Side-chain changes in a minibinder against a bacterial mRNA interferase

The target is a bacterial mRNA interferase with the sequence: MTTPKQGDIYLVVLDPTIGTEMAKTRPGVIISNDHANKGSNRVSIVPITSSNVVKVYPFEVFLPAKSESSLTCDSKIACDQVRSIDKRRLLKKLGSVSYDTMEGIKAALRLHFAL

The starting minibinder has the sequence: NEEGLPPTEAEIREAEEGLEAFFEHVAKHGDSGFSDELERRIARAVRILERMTLEEAEAVHDRAEAKFQ

Folding the sequences together gives this model.
Amino acid sequence: MTTPKQGDIYLVVLDPTIGTEMAKTRPGVIISNDHANKGSNRVSIVPITSSNVVKVYPFEVFLPAKSESSLTCDSKIACDQVRSIDKRRLLKKLGSVSYDTMEGIKAALRLHFAL
Amino acid sequence: NEEGLPPTEAEIREAEEGLEAFFEHVAKHGDSGFSDELERRIARAVRILERMTLEEAEAVHDRAEAKFQ
């Protein structure tokens, strides 16, 4: 298994979860920096959903179908649903987001965390 | 108690089979549309992998993946 890198998209196991936490096996974007990704058993991710993509909040990033990923549906990156997860939850690399999308994710995270 | 002990050989096979089922689904149906039963098997497989070293978990994962390239 290769070391996950910032901006990589993986299929990720999110269960178990509680309440409104995004669950099941779904794509997620690695947001932790590469120094941390190399040196830890954990990474930080933000999940991707195709639910309610008509309403994209400022802490979310729209990801058109078949753009920078092989995802078949319009999606959004839910930057408020940050998870620190064990690398064993990363099942398959699907690709990577573009530089512009990663900059959008960073902006959404700064807004969400008031940074 | 299971968090304090390494997985048994039967548990390791169960995890590998769950990952095989995951890779089979992806090969045939893509990266979405996982049934509830498959989701349970995937989550169970990951819980087993968390009871071994990262190196051991990688070996199980790689064996399952190699079956489907």

All structures and binding effects described here are computational predictions, and none has been measured by experiment.

Step 1. Val46Met + Glu58Arg is applied to the starting design, the first template (the best design so far), and predicted affinity falls. In the binder's second helix, Val46 lies against target Val13 and Arg89, whereas methionine keeps only Val13. In the third helix, Arg58 loses most of the contact that glutamate makes with target Met1. A salt bridge between binder Glu50 and target Arg89 also disappears. Either change could be responsible, and neither is kept.

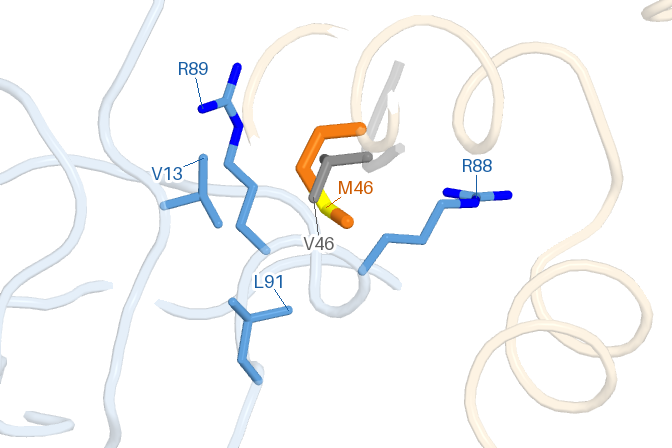
Val46Met near target Val13, Arg88, Arg89 and Leu91, with the old side chain in gray, the new one in orange and target residues in blue. In every panel, a dashed line is a polar contact in that particular model; the text follows the consensus of the predictions, so the two can differ.

Step 2. Leu49Tyr + Glu58Asp gives a much poorer predicted binder. In the template, Leu49 of the second helix rests against target Arg88 and hydrogen-bonds to it through the binder backbone, while Glu58 meets target Met1. The variant cannot be placed reliably on the target, so its contacts are unknown. An aromatic ring may be too bulky beside Arg88, although the pair does not isolate that effect.

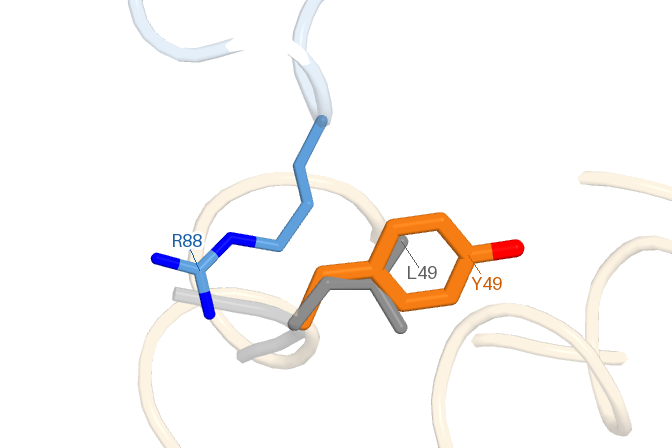
Leu49Tyr beside target Arg88.

Step 3. With Glu58Ser alone, predicted affinity is essentially unchanged. The short, neutral serine hardly reaches target Met1, against which the glutamate rests. This suggests that neither that packing nor the negative charge contributes much in this template. The change is tolerated but is not carried forward.

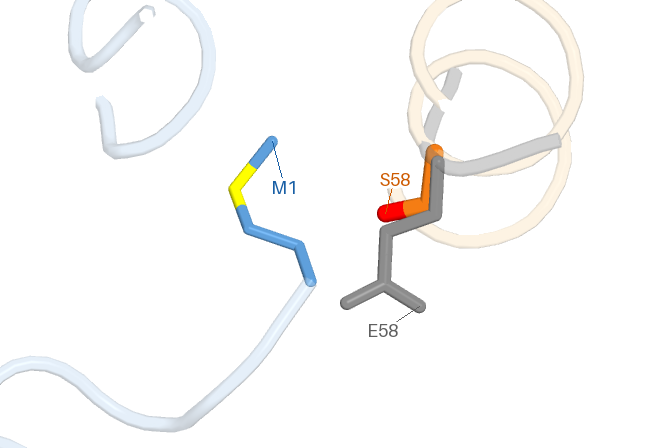
Glu58Ser next to target Met1.

Step 4. Leu49Lys + Thr53Ser is predicted to bind more tightly and becomes the template. Lys49 preserves leucine's packing and backbone hydrogen bond with target Arg88, and adds a hydrogen bond to that residue's backbone. Lysine can plausibly do both jobs because its hydrocarbon stem ends in a hydrogen-bond donor. Binder loop residue 53 only grazes Arg88 before and after, so Lys49 is the likelier contributor, though it is not tested alone. Elsewhere, binder Phe34 and His61 gain packing against target Leu11 and Leu91, respectively. The salt bridge from binder Glu50 to target Arg89 is lost here too, and so appears dispensable.

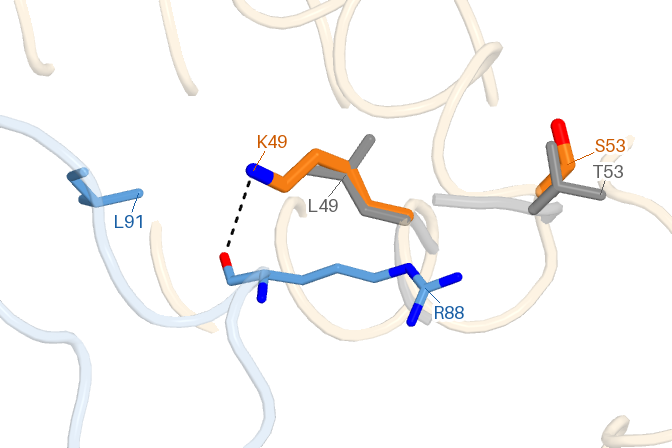
Leu49Lys + Thr53Ser with target Arg88 and Leu91.

Step 5. His61Tyr makes predicted affinity fall sharply. From the third helix, both histidine and tyrosine lie against target Leu91 and hydrogen-bond to its backbone, so the local contacts do not explain the loss. Farther away, packing is lost between binder Phe22 and target Lys92 and between binder Asp31 and target Leu11. The larger ring may shift the binder, at a cost that new salt bridges to target Arg89 and Lys92 do not repay. The template keeps histidine.

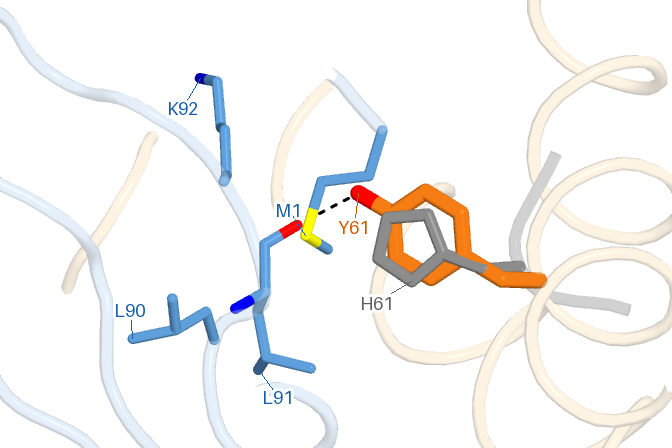
His61Tyr among target Met1, Leu90, Leu91 and Lys92.

Step 6. Glu39Tyr is predicted to be severely damaging. Glu39, in the second helix, lies along target Lys24 and Thr25 and hydrogen-bonds to both the backbone and the side chain of Thr25. No dependable binding mode emerges with tyrosine. Although the change removes a negative charge near target Asp15, a bulky phenol probably cannot reproduce the hydrogen bonds of the carboxylate.

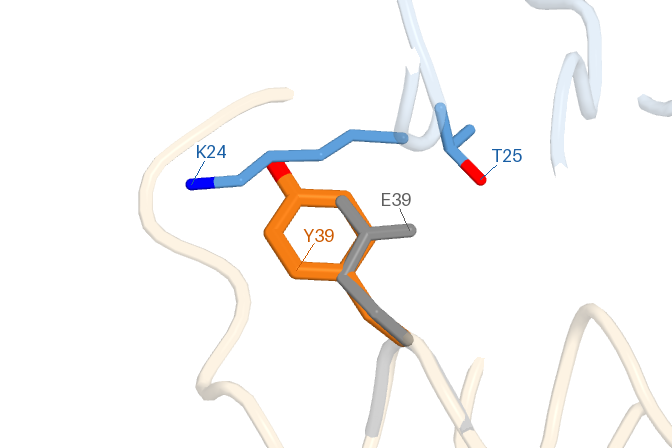
Glu39Tyr beside target Lys24 and Thr25.

Step 7. The Met52Asp variant is predicted to bind far more weakly. Met52 sits in the loop between the second and third helices and hydrogen-bonds to target Arg88 through its own backbone. Aspartate could in principle do the same, yet the variant's position on the target is uncertain. One possibility is that replacing a hydrophobic side chain with a short, charged one disturbs the loop that presents this backbone.

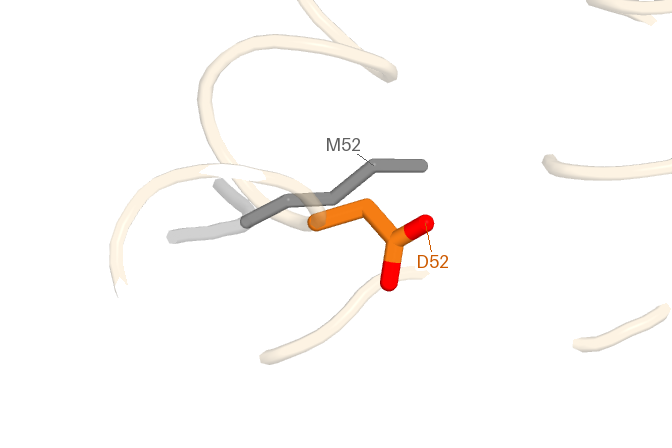
Met52Asp laid onto the template's pose, with no target residue near enough to be drawn.

Step 8. Predicted affinity drops steeply with Val26Pro + Glu65Ala. Val26, in the first helix, contacts target Lys92, which proline scarcely reaches. In the third helix, alanine gives up the marginal contact of Glu65 with the same lysine, and binder Asp31 also parts from target Leu11. Proline lacks the amide hydrogen used in helical hydrogen bonding, so distortion of the first helix is a reasonable inference, but Glu65Ala may share the blame.

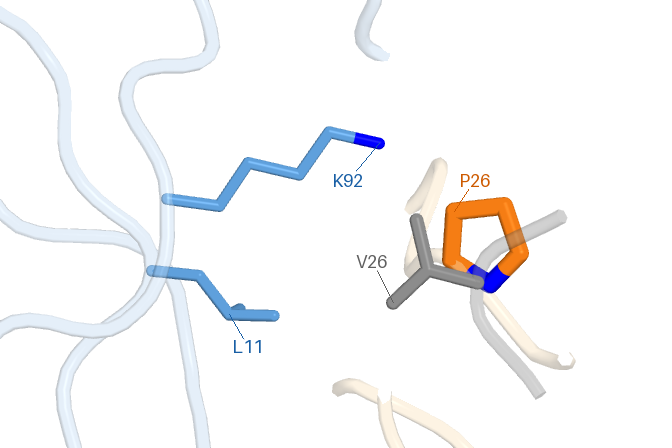
Val26Pro near target Leu11 and Lys92.

Step 9. Val46Pro yields a far poorer predicted binder. The template's valine sits against target Val13, and the variant has no well-defined placement to compare with it. Proline is similar in size to valine, so the likely problem is its effect on the backbone of the second helix, which also carries Glu39 and Lys49.

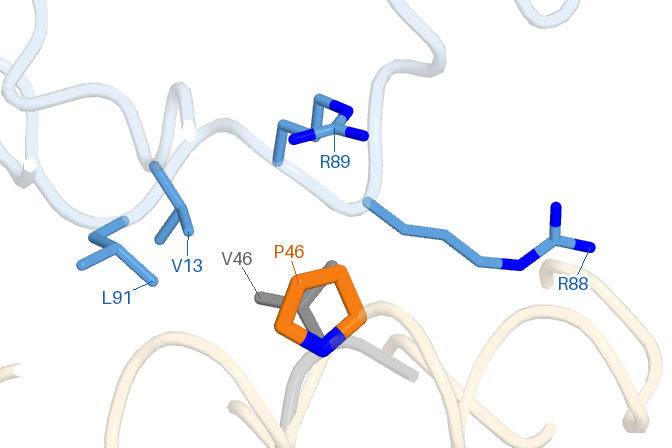
Val46Pro with target Val13, Arg88, Arg89 and Leu91.

Step 10. Val26Ala is predicted to be tolerated, with no clear gain or loss, and the template retains valine. Alanine makes only glancing contact with target Lys92 and binder Asp31 leaves target Leu11, while binder Leu54 picks up target Asn41. The same two losses occur in step 8, which suggests that the damage there comes from proline's backbone effects, the removal of Glu65, or both.

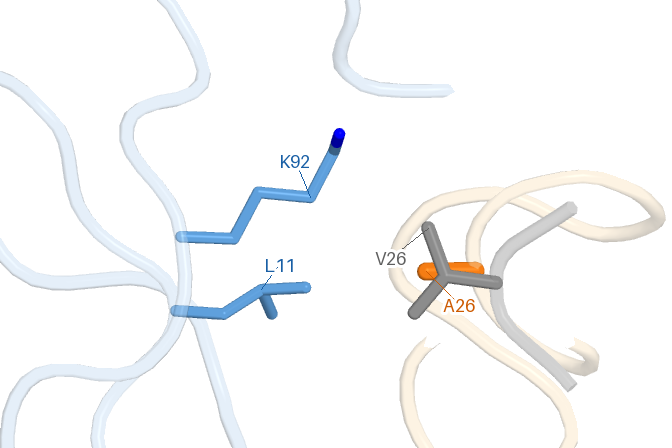
Val26Ala near target Leu11 and Lys92.

Step 11. Glu39Asp causes a large fall in predicted affinity. Aspartate keeps the charge of glutamate but is one methylene group shorter, and the complex can no longer be modelled with confidence. Taken with step 6, this implies that the binder needs a carboxylate with enough reach to hydrogen-bond to target Thr25. Even a conservative substitution can be costly when a contact depends on geometry.

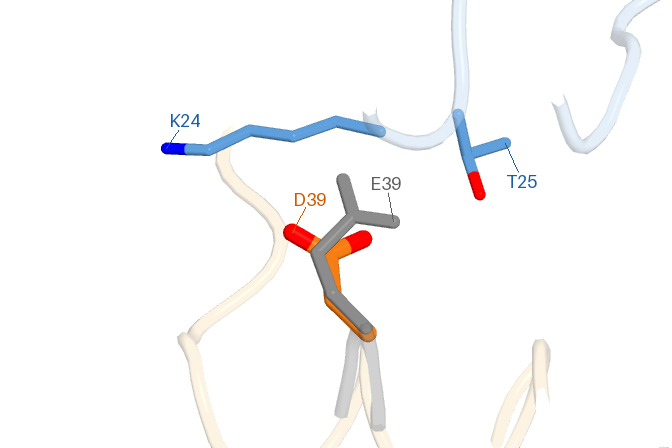
Glu39Asp beside target Lys24 and Thr25.

Step 12. Phe34Gln + Ser53Ala is predicted to bind much more weakly. Phe34, in the loop after the first helix, covers target Leu11 and Thr25, whereas Ser53 only brushes target Arg88. The variant gives no trustworthy picture of the new contacts. Exchanging an aromatic ring for a polar amide on a partly hydrophobic surface seems the more probable cause, although the two changes are not separated.

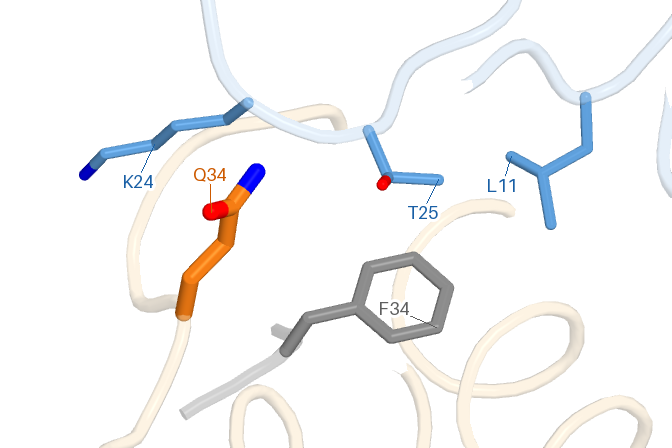
Phe34Gln with target Leu11, Lys24 and Thr25.

Step 13. With Leu19Trp + Ser53Thr, predicted affinity falls a long way. In the template, Leu19 of the first helix is just within reach of target Leu91, as Ser53 is of target Arg88. Where the variant sits is unresolved. Threonine at position 53 is compatible with the starting complex, so suspicion rests mainly on tryptophan, whose large ring may crowd the interface or the binder's own helices.

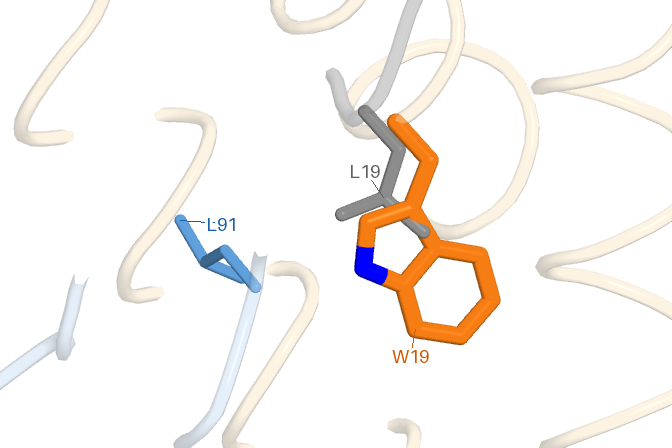
Leu19Trp next to target Leu91.

Step 14. Asp31Asn + Val46Pro is predicted to be strongly damaging. In the binder's first loop, Asn31 keeps aspartate's contact with target Leu11 and adds target Leu94. Pro46 still meets target Val13, but binder Phe34 loses Leu11. These modest differences hardly account for so large an effect. Because Val46Pro alone does great harm in step 9, it could explain the result, leaving the effect of Asp31Asn unknown.

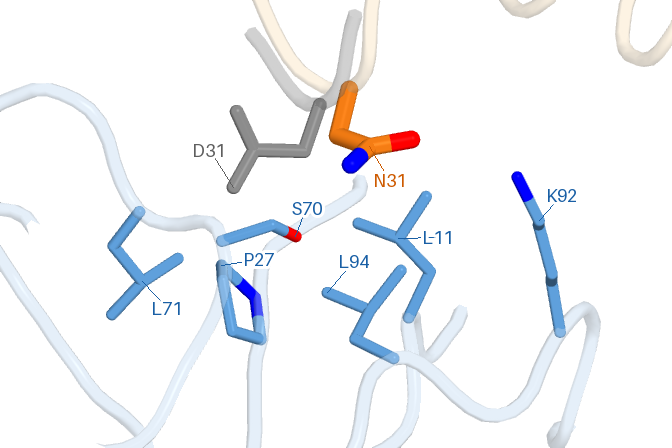
Asp31Asn among target Leu11, Pro27, Ser70, Leu71, Lys92 and Leu94.

Step 15. Ser32Thr + Glu58Asp raises predicted affinity, and both changes enter the template. Ser32, in the first loop, has no persistent target contact, while threonine lightly touches target Thr72 and its neighbor Asp31 gains packing against target Leu71. Binder residue 58 only skims target Met1 as either acid. A better-seated loop may explain the gain, but neither change can be credited alone. The presence of Asp58 in an improved design also points to Leu49Tyr as the likelier problem in step 2.

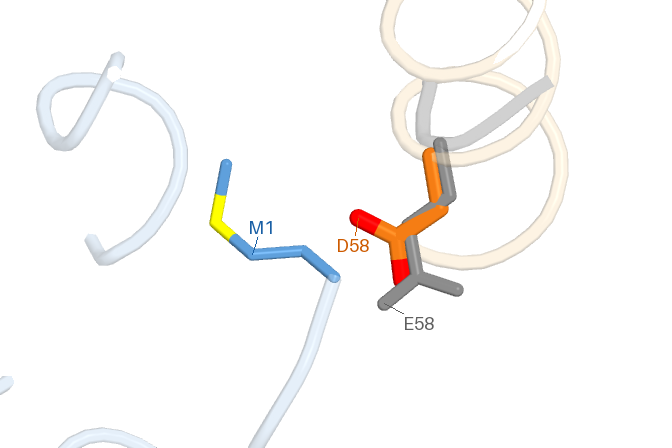
Glu58Asp next to target Met1.

Step 16. His61Asn produces a better predicted binder and is carried forward. Asparagine retains the hydrogen bond to the backbone of target Leu91 while giving up histidine's packing against target Met1 and Leu91. Meanwhile, binder Leu19 settles against Leu91 and binder Val26 against target Leu11. Tyrosine, histidine and asparagine all make the hydrogen bond, and the predictions improve as the side chain shrinks. A compact residue here may let the first helix approach the target more closely.

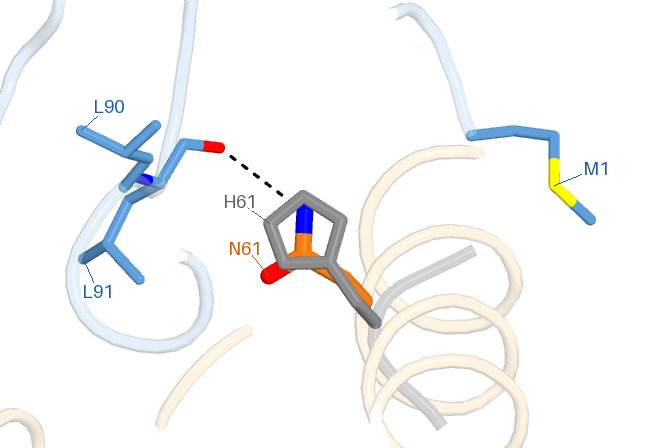
His61Asn with target Met1, Leu90 and Leu91.

Step 17. Phe22Tyr + Ala43Asp lowers predicted affinity greatly. Phe22 projects from the first helix onto target Leu11, Leu91 and Lys92, and Ala43 of the second helix lies at the edge of target Val13. The variant finds no reliable orientation. Both changes bring polar groups toward hydrophobic surfaces, where shedding water without gaining a hydrogen-bond partner is costly, so either could be at fault.

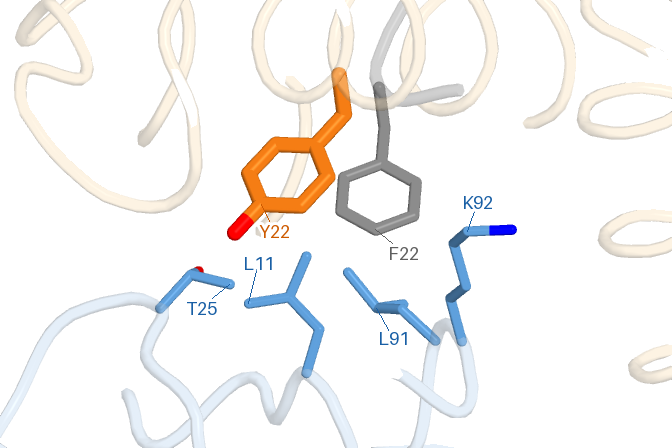
Phe22Tyr among target Leu11, Thr25, Leu91 and Lys92.

Step 18. Lys49Gln + Asp58Pro is predicted to bind far more weakly, and the template stands. Gln49 still hydrogen-bonds to target Arg88 through the binder backbone, but loses lysine's packing and its bond to the Arg88 backbone. Asp58, which in this template hydrogen-bonds to the backbone of target Met1, gives way to a proline that hardly contacts it and may bend the third helix. The loss could arise at either site or at both.

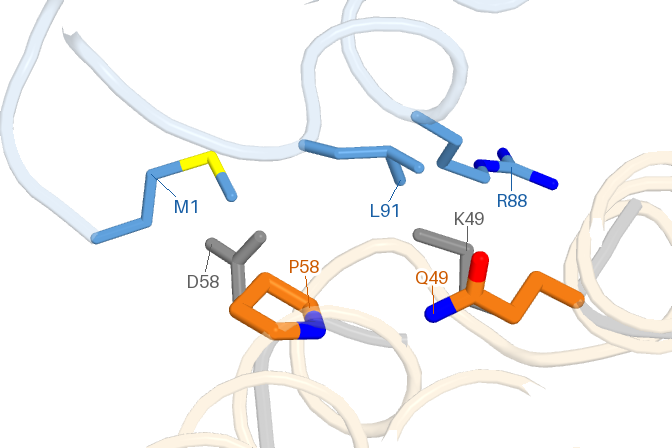
Lys49Gln + Asp58Pro with target Met1, Arg88 and Leu91.

The best design overall is the template from step 16, which carries Ser32Thr + Leu49Lys + Thr53Ser + Glu58Asp + His61Asn. It is a far better predicted binder than the starting design, and its interface is modelled with confidence.

Its sequence is: NEEGLPPTEAEIREAEEGLEAFFEHVAKHGDTGFSDELERRIARAVRIKERMSLEEADAVNDRAEAKFQ

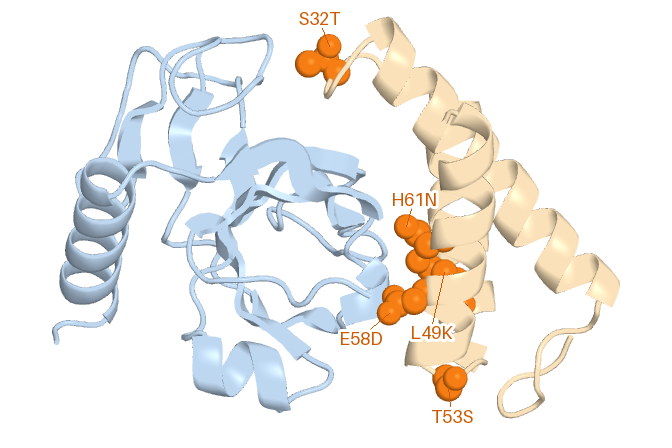
The final complex, with the target in pale blue, the binder in pale orange and the side chains that differ from the start as orange spheres.

For this target, the predictions favor a hydrophobic center surrounded by well-placed hydrogen bonds. Binder Leu19, Phe22, Val26 and Phe34 cover the target surface around Leu11 and Leu91, while binder Ile42 and Val46 cover target Val13. Nonpolar side chains suit these positions, and position 26 tolerates one as small as alanine.

Many of the favored hydrogen bonds go to the target's backbone. Binder position 39 calls for the full length of glutamate to reach target Thr25, and position 61 for a compact polar residue, best asparagine among those tried, at target Leu91. Lysine at 49 engages target Arg88, alongside the backbone of binder Met52 and the side chains of Leu54 and Ala57. In the final model, binder Asp58 bonds to target Met1, binder Asp31 bonds to target Thr72, and binder Glu65 forms a salt bridge with target Lys92. Support for binder Thr32, Lys49, Ser53 and Asp58 comes only from paired changes.

The predictions argue against shortening the binder's Glu39, placing tyrosine at 39 or 61, putting aspartate at 52, and introducing proline into the helices, most clearly at 46. With less certainty, because the changes come in pairs, they also favor keeping large rings away from positions 19 and 49 and polar groups away from positions 22, 34 and 43.